Target, a bacterial PqqD family protein: MTSLYSINPDLAWRVIDNEVVILKIKTTTYYSLDPIGTFIWKRMEKTPKTREEILKSILEEFEVENTTASNDLDELIADLVREELILESAA

Starting design, a 65-residue minibinder: MSEKEAEEAIKAALFRPIMAMIRSGELKVESMSEDMLDLVLRLAADFLRRRRKGKPRPIEKGGNQ

Modelled complex:
């Protein structure tokens, strides 16, 4: 099954000094992502994306091995879903 | 106390009350001007940056506890 990932609409966020800062409105929990995480976050800014679409963007933008990018992306997606910063749905 | 130190003290003093008002519902994020929301998120970024040691981690988390 292919998943789509989208930014949780119940958040407030801004890019500040090339890092995204996110506020969960209901709990006032807040987060920042590093520059690579910010790049990944911004891929979902306008439309939901599959893991594969995001990975393709990473490989096009950065000189990085597929396996390394894939593992790092999977780890970040898992963290973002766990914190409910992005939502997972069926494609 | 320098002017910059006073500004930082004021920002720090405002962050927690503002976050408490958001958590309680007294202040609706939807009602904030763009400038106010930018300020709140810049304060959050400042707090996360001050507590960070070494390299940034992929995701940094903070909260009003």
């Amino acid at each position: 099954m292919t998943s789509l990932y989208s930014i949780n609409p119940d958040l407030a966020w801004r890019v500040i000094d090339n890092e995204v800062v996110i506020l969960k409105i209901k709990t006032t929990t807040y987060y920042s992502l590093d520059p690579i995480g910010t790049f990944i976050w911004k891929r979902m800014e306008k439309t939901p994306k599959t893991r594969e679409e995001i990975l393709k963007s990473i490989l096009e933008e950065f000189e990085v091995e597929n396996t390394t990018a894939s593992n790092d992306l999977d780890e970040l997606i898992a963290d973002l879903v766990r914190e409910e910063l992005i939502l997972e749905s069926a494609a | 106390m320098s002017e910059k130190e006073a500004e930082e003290a004021i920002k720090a003093a405002l962050f927690r009350p503002i976050m408490a008002m958001i958590r309680s519902g007294e202040l609706k994020v939807e009602s904030m001007s763009e400038d106010m929301l930018d300020l709140v998120l810049r304060l959050a970024a400042d707090f996360l940056r001050r507590r960070r040691k070494g390299k940034p981690r992929p995701i940094e988390k903070g909260g009003n506890q």

The site lay mostly on the target's beta strands. The binder's first helix rested on target Thr28 and Tyr30, while its second covered a largely nonpolar patch around Ile16, Val21 and Tyr30, with salt bridges to Arg14, Asp17 and Glu19. A short binder strand and the loop before it paired with the target backbone at Tyr30, Ser32 and Asp34. All structures and binding outcomes here were computed, not measured. Each step substituted binder residues in the parent sequence, meaning the best design up to that point.

Step 1, glutamate 60 to leucine, likely disfavored complex formation. The glutamate had made a backbone hydrogen bond from the binder's strand to target Ser32, whereas the leucine lay against target Leu33 without that bond. The nonpolar contact apparently did not make up for the lost strand pairing, and the substitution was dropped.

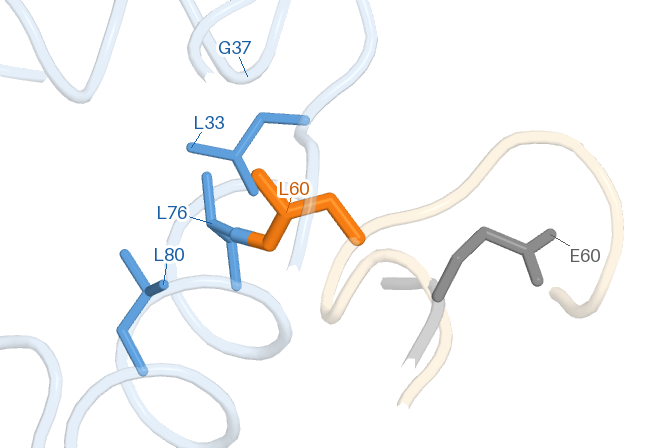
Glutamate 60 (gray) to leucine (orange), with the old binder overlaid on the new pose and target Leu33, Gly37, Leu76 and Leu80 in blue. Here and below, any dashes link polar atoms that lie close in one sampled model; the text follows the consensus of the predictions, so the two can differ.

With arginine 23 to leucine, arginine 42 to tyrosine, lysine 61 to asparagine and glycine 63 to tyrosine applied in step 2, binding was presumably much reduced. No reliable complex emerged. In the parent sequence, Arg23 had hydrogen bonded to target Thr28, Arg42 had touched target Ile16, and Lys61 had formed a salt bridge with target Glu83. Disturbing any of these could have contributed.

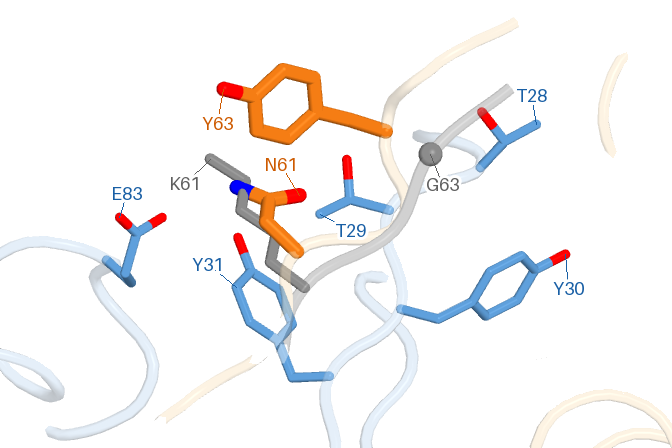
Glycine 63 to tyrosine and lysine 61 to asparagine, with target Thr28 through Tyr31 and Glu83.

Carrying arginine 23 to leucine, alanine 44 to arginine, leucine 48 to methionine and lysine 61 to glutamate, the modelled complex in step 3 appeared far less stable than the parent's. Its geometry was uncertain. Glutamate at 61 would face the like-charged target Glu83, and arginine at 44 might crowd target Tyr30, but neither effect was isolated.

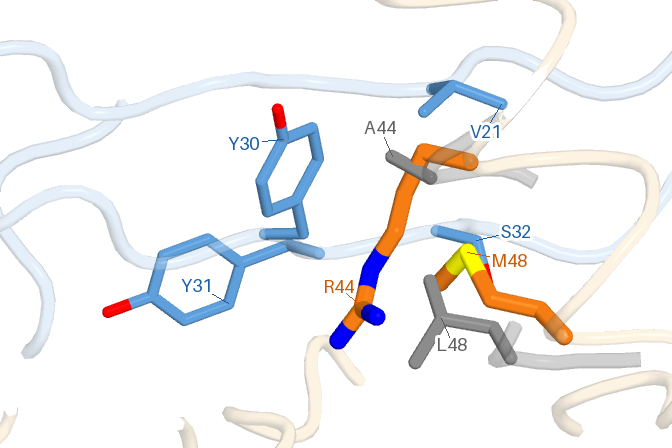
Leucine 48 to methionine and alanine 44 to arginine, near target Val21, Tyr30, Tyr31 and Ser32.

Step 4 combined aspartate 38 to glutamine, alanine 44 to phenylalanine, leucine 48 to phenylalanine and glycine 63 to leucine, and likely disfavored complex formation strongly. Binder Phe44 reached target Leu23 instead of Tyr30, Phe48 lacked the leucine's contact with target Tyr31, and neutral Gln38 gave up the salt bridge to target Arg14. The bulky rings may have shifted the helix, and a new bridge from binder Arg42 to target Asp17 did not compensate.

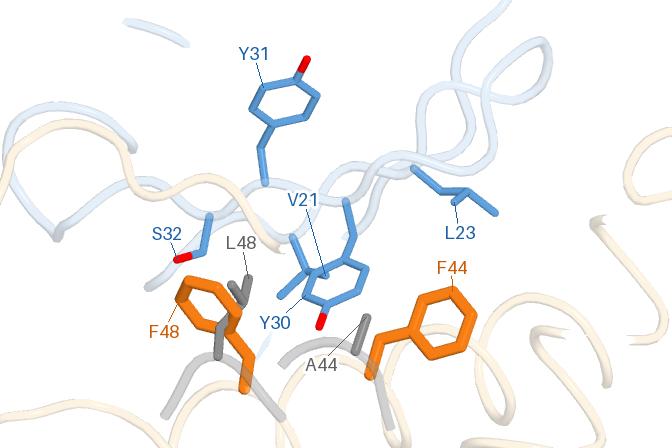
Leucine 48 and alanine 44 each to phenylalanine, with target Val21, Leu23 and Tyr30 through Ser32.

After leucine 41 to tyrosine, arginine 42 to lysine and alanine 44 to serine in step 5, predicted binding fell sharply. The binder could not be placed with confidence. Its Leu41 had sat against target Trp13, Arg14 and Val21, and its Ala44 against target Tyr30. Hydroxyl groups are costly to bury without partners, which may have mattered here.

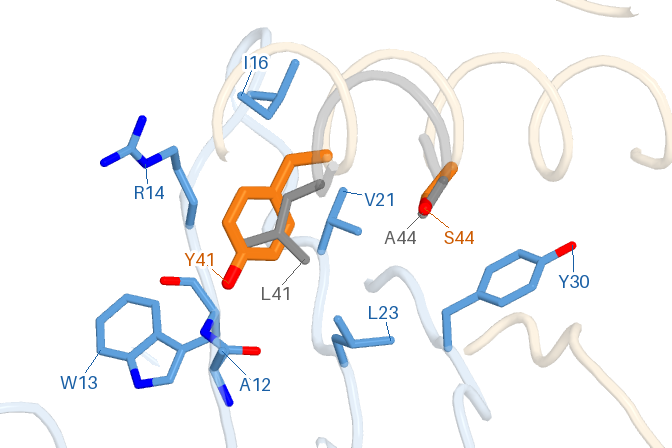
Leucine 41 to tyrosine and alanine 44 to serine, among target residues including Trp13, Arg14, Val21 and Tyr30.

With aspartate 35 to glutamate in step 6, the computed complex appeared about as stable as the parent's. This second-helix position had no lasting contact with the target in either form, and the charge was conserved. The parent sequence was retained.

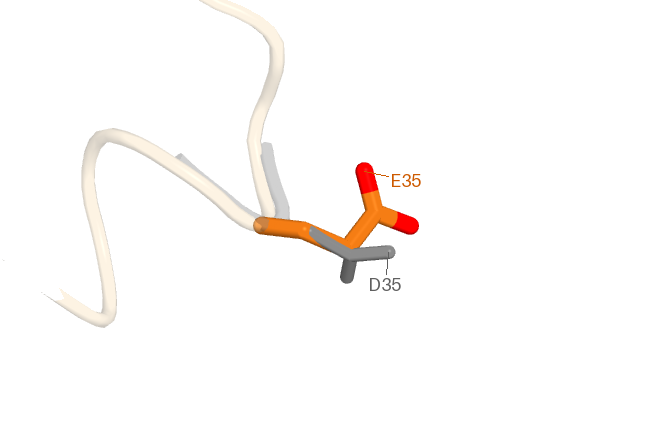
Aspartate 35 to glutamate, with no target residue near enough to draw.

In step 7, methionine 19 to asparagine, alanine 44 to glutamine, leucine 48 to threonine and arginine 51 to tyrosine likely hindered complex formation severely. No dependable pose was found. The first three made nonpolar positions polar where the binder's helices had covered target Thr28 and Tyr30, plausibly weakening that shared surface.

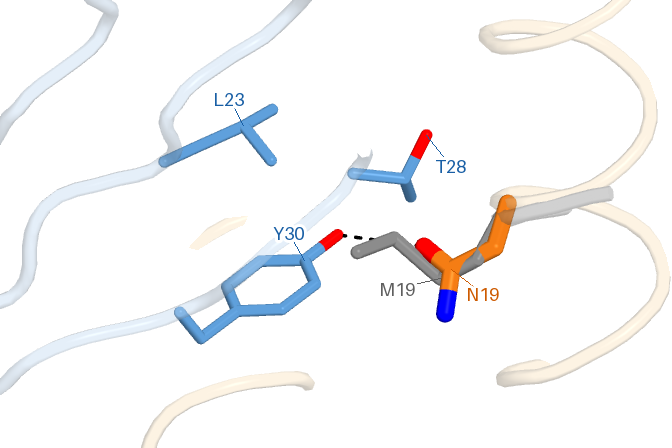
Methionine 19 to asparagine, beside target Leu23, Thr28 and Tyr30.

With aspartate 38 to asparagine, leucine 41 to phenylalanine, alanine 44 to proline and arginine 57 to aspartate applied in step 8, binding was presumably reduced. Binder Phe41 spread further than leucine, reaching target Ala12, Ile16, Leu23 and Tyr30. However, position 38 lost its salt bridge to target Arg14, and binder Ala45 left target Val21. Proline may also have strained the helix, so broader packing was no guarantee of a better design.

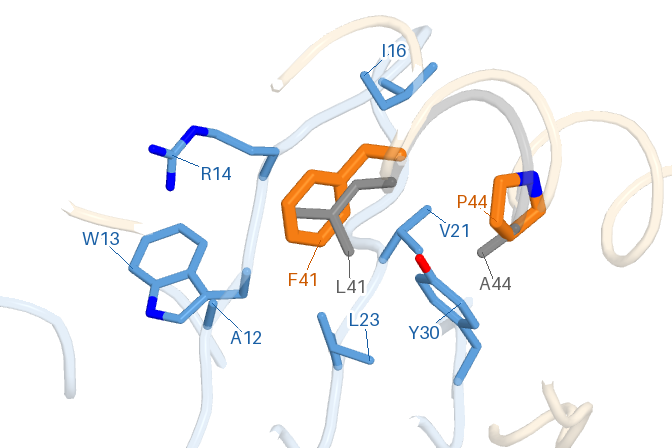
Leucine 41 to phenylalanine and alanine 44 to proline, with target residues including Ala12, Ile16, Leu23 and Tyr30.

Carrying only leucine 37 to aspartate, the predicted complex in step 9 looked far less stable than the parent's. The leucine, in the second helix, had leaned on target Ala12 and Arg14, and the variant had no trustworthy pose. An acid beside an arginine sounds attractive, but this spot seemingly needed nonpolar contact with the alanine and the arginine's hydrocarbon stem.

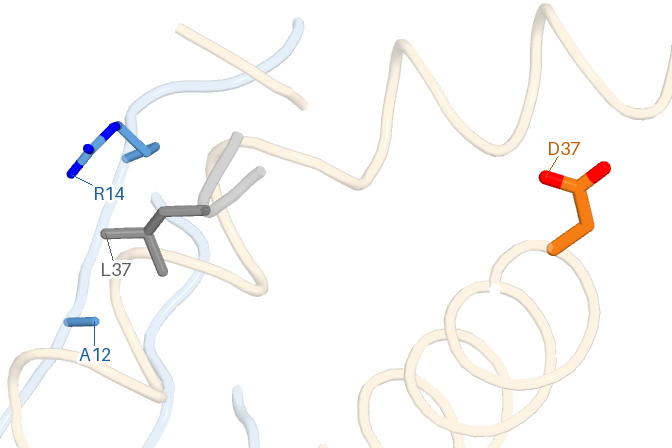
Leucine 37 to aspartate, overlaid on the earlier design's pose beside target Ala12 and Arg14.

Step 10, isoleucine 22 to asparagine, arginine 51 to tyrosine and arginine 57 to aspartate, likely disfavored complex formation by a wide margin. The binding geometry was unresolved. Asparagine may have weakened the first helix's contact with target Thr28, and aspartate put a negative charge where binder Arg57 had grazed target Asp34. The starting design remained the parent sequence.

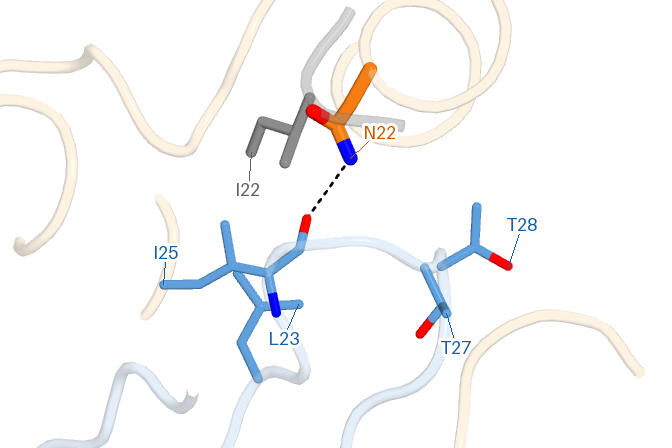
Isoleucine 22 to asparagine, near target Leu23, Ile25, Thr27 and Thr28.

With alanine 6 to isoleucine, proline 58 to arginine and glutamate 60 to asparagine applied in step 11, binding was presumably enhanced. In the binder's loop, Arg58 kept the backbone hydrogen bond to target Asp34, added a salt bridge to it, and lay along target Ile36, Gly37 and Leu76. Binder Asn60 preserved the pairing with target Ser32 and added a hydrogen bond there, while Ile6 made no steady contact. The new interactions plausibly secured the strand, though no single substitution could be credited. All three entered the parent sequence.

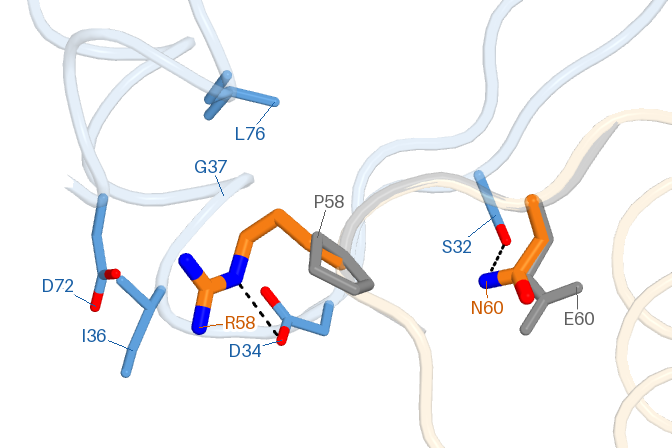
Proline 58 to arginine and glutamate 60 to asparagine, with target Ser32, Asp34, Ile36, Gly37, Asp72 and Leu76.

Bearing arginine 23 to isoleucine, the modelled complex in step 12 appeared less stable than the new parent's. This first-helix position still touched target Thr28 but no longer hydrogen bonded to it. Elsewhere, binder Ile59 traded target Tyr31 for Leu76 and Asp79. The arginine stayed.

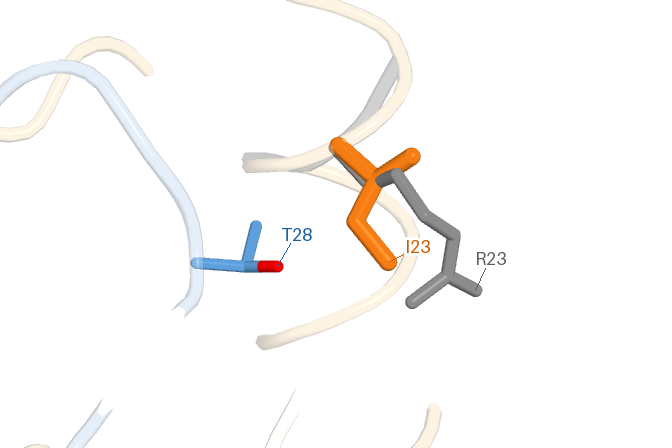
Arginine 23 to isoleucine beside target Thr28, with the old binder overlaid on the new pose.

Step 13, arginine 23 to lysine, likely left complex formation about unaffected, and was not adopted. Lysine also touched target Thr28 without the hydrogen bond, so losing that bond alone probably did not explain the isoleucine result. A long, positively charged side chain may simply have suited the position better.

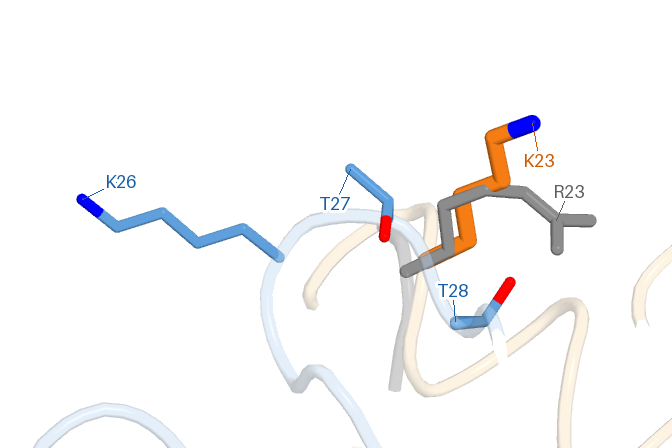
Arginine 23 to lysine, with target Lys26, Thr27 and Thr28.

With arginine 23 to isoleucine, arginine 49 to glutamate and asparagine 60 to glutamine in step 14, expected binding was greatly reduced. The charge reversal at 49 removed a salt bridge to target Asp17, and the longer Gln60 kept only the backbone bond to target Ser32. Either loss may have added to the cost already seen for isoleucine.

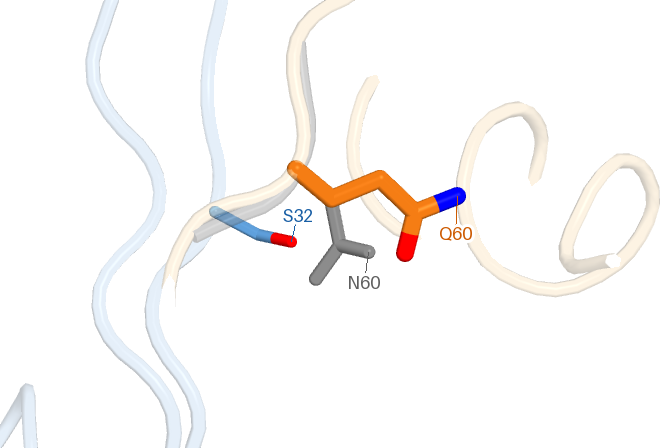
Asparagine 60 to glutamine, next to target Ser32.

Carrying arginine 23 to lysine, aspartate 46 to glutamate, phenylalanine 47 to glutamate and isoleucine 59 to valine, the computed complex in step 15 appeared more stable than the parent's. Binder Glu47 rested on target Tyr30, which the phenylalanine had only brushed. The smaller Val59 kept target Leu33 but lost Tyr31, Lys23 stayed on target Thr28, and Glu46 made no lasting contact. Binder Leu41 also gained target Ala12 and Leu23, suggesting a better seated helix. The four were carried forward together, their individual shares unknown.

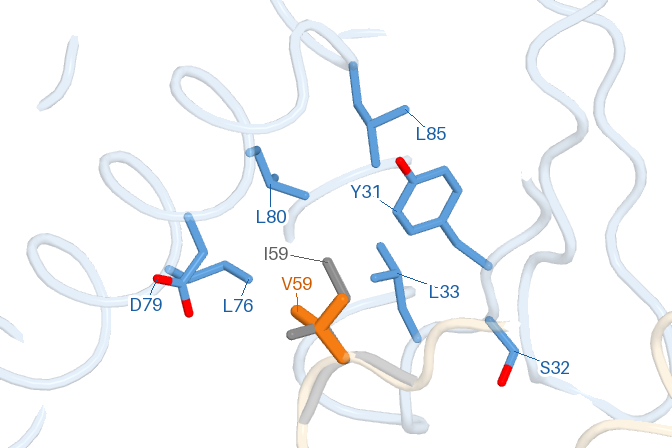
Isoleucine 59 to valine, among target residues including Tyr31, Leu33, Leu76 and Leu80.

Step 16, proline 17 to tyrosine, likely favored complex formation and joined the parent sequence. Neither residue steadily touched the target, so direct contacts did not explain the gain. Binder Val29 picked up target Leu23, while binder Lys23 eased away from target Thr28. Removing a proline may have steadied the first helix.

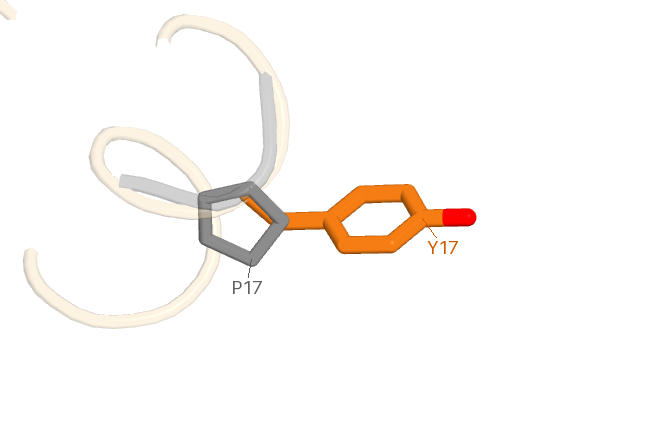
Proline 17 to tyrosine, with no target residue within drawing range.

With lysine 23 to serine, leucine 48 to glutamate and glycine 62 to leucine applied in step 17, binding was presumably much weaker. Binder Leu48 had covered target Tyr30, Tyr31 and Ser32, whereas glutamate sat near target Glu19, probably swapping packing for repulsion. Binder Leu41, Ala45 and Glu47 lost contacts too. Binder Leu62 kept its backbone bond and added packing with target Tyr30, but the set was discarded.

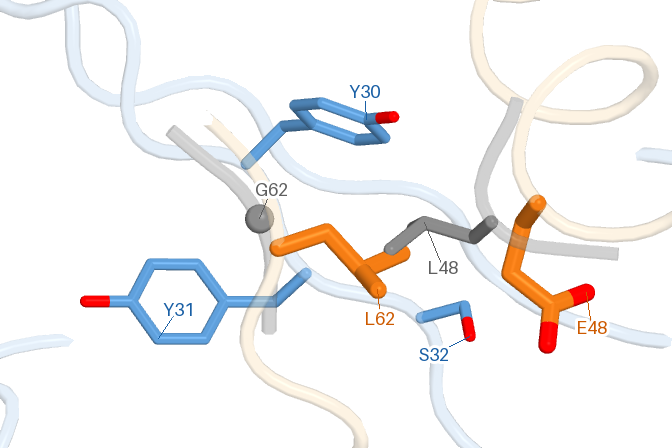
Leucine 48 to glutamate and glycine 62 to leucine, with target Tyr30, Tyr31 and Ser32.

The best design came from step 16 and was predicted to bind far better than the start: MSEKEIEEAIKAALFRYIMAMIKSGELKVESMSEDMLDLVLRLAAEELRRRRKGKPRRVNKGGNQ

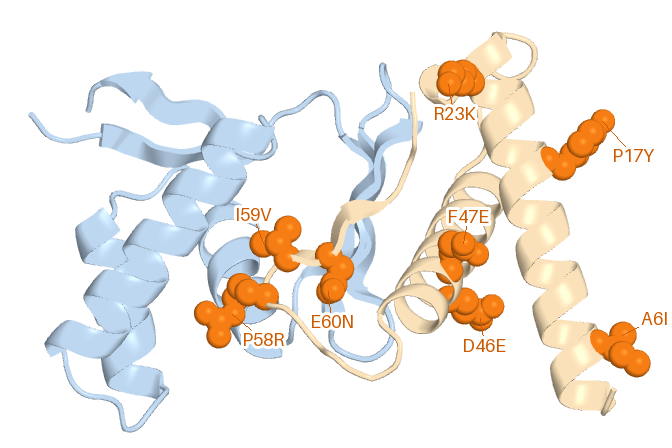
The final complex, with the target pale blue, the binder pale orange and side chains that differ from the start as orange spheres.

Overall, the predictions favored a binder that combined a nonpolar helical face with a paired strand. On the binder's second helix, that meant leucines at 41 and 48 and small alanines at 44 and 45, covering the target around Val21, Leu23 and Tyr30. Binder Phe15, Met19 and Ile22 extended the cover across target Tyr30 and Thr28. Along the strand, the preferred arrangement was backbone bonding from positions 58, 60 and 62, with an aliphatic residue at 59 against target Leu33 and asparagine at 60 for target Ser32. Complementary charges ringed the site: binder Glu34 and Asp38 met target Arg14, while binder Arg52, Arg58 and Lys61 met target Glu19, Asp34 and Glu83, respectively.

In single substitutions, the predictions argued against aspartate at 37, leucine at 60 and isoleucine at 23, and preferred tyrosine to proline within the helix at 17. More tentatively, since those changes came in groups, they discouraged bulky or polar replacements at 44 and 48, and acidic residues facing the target's own acids.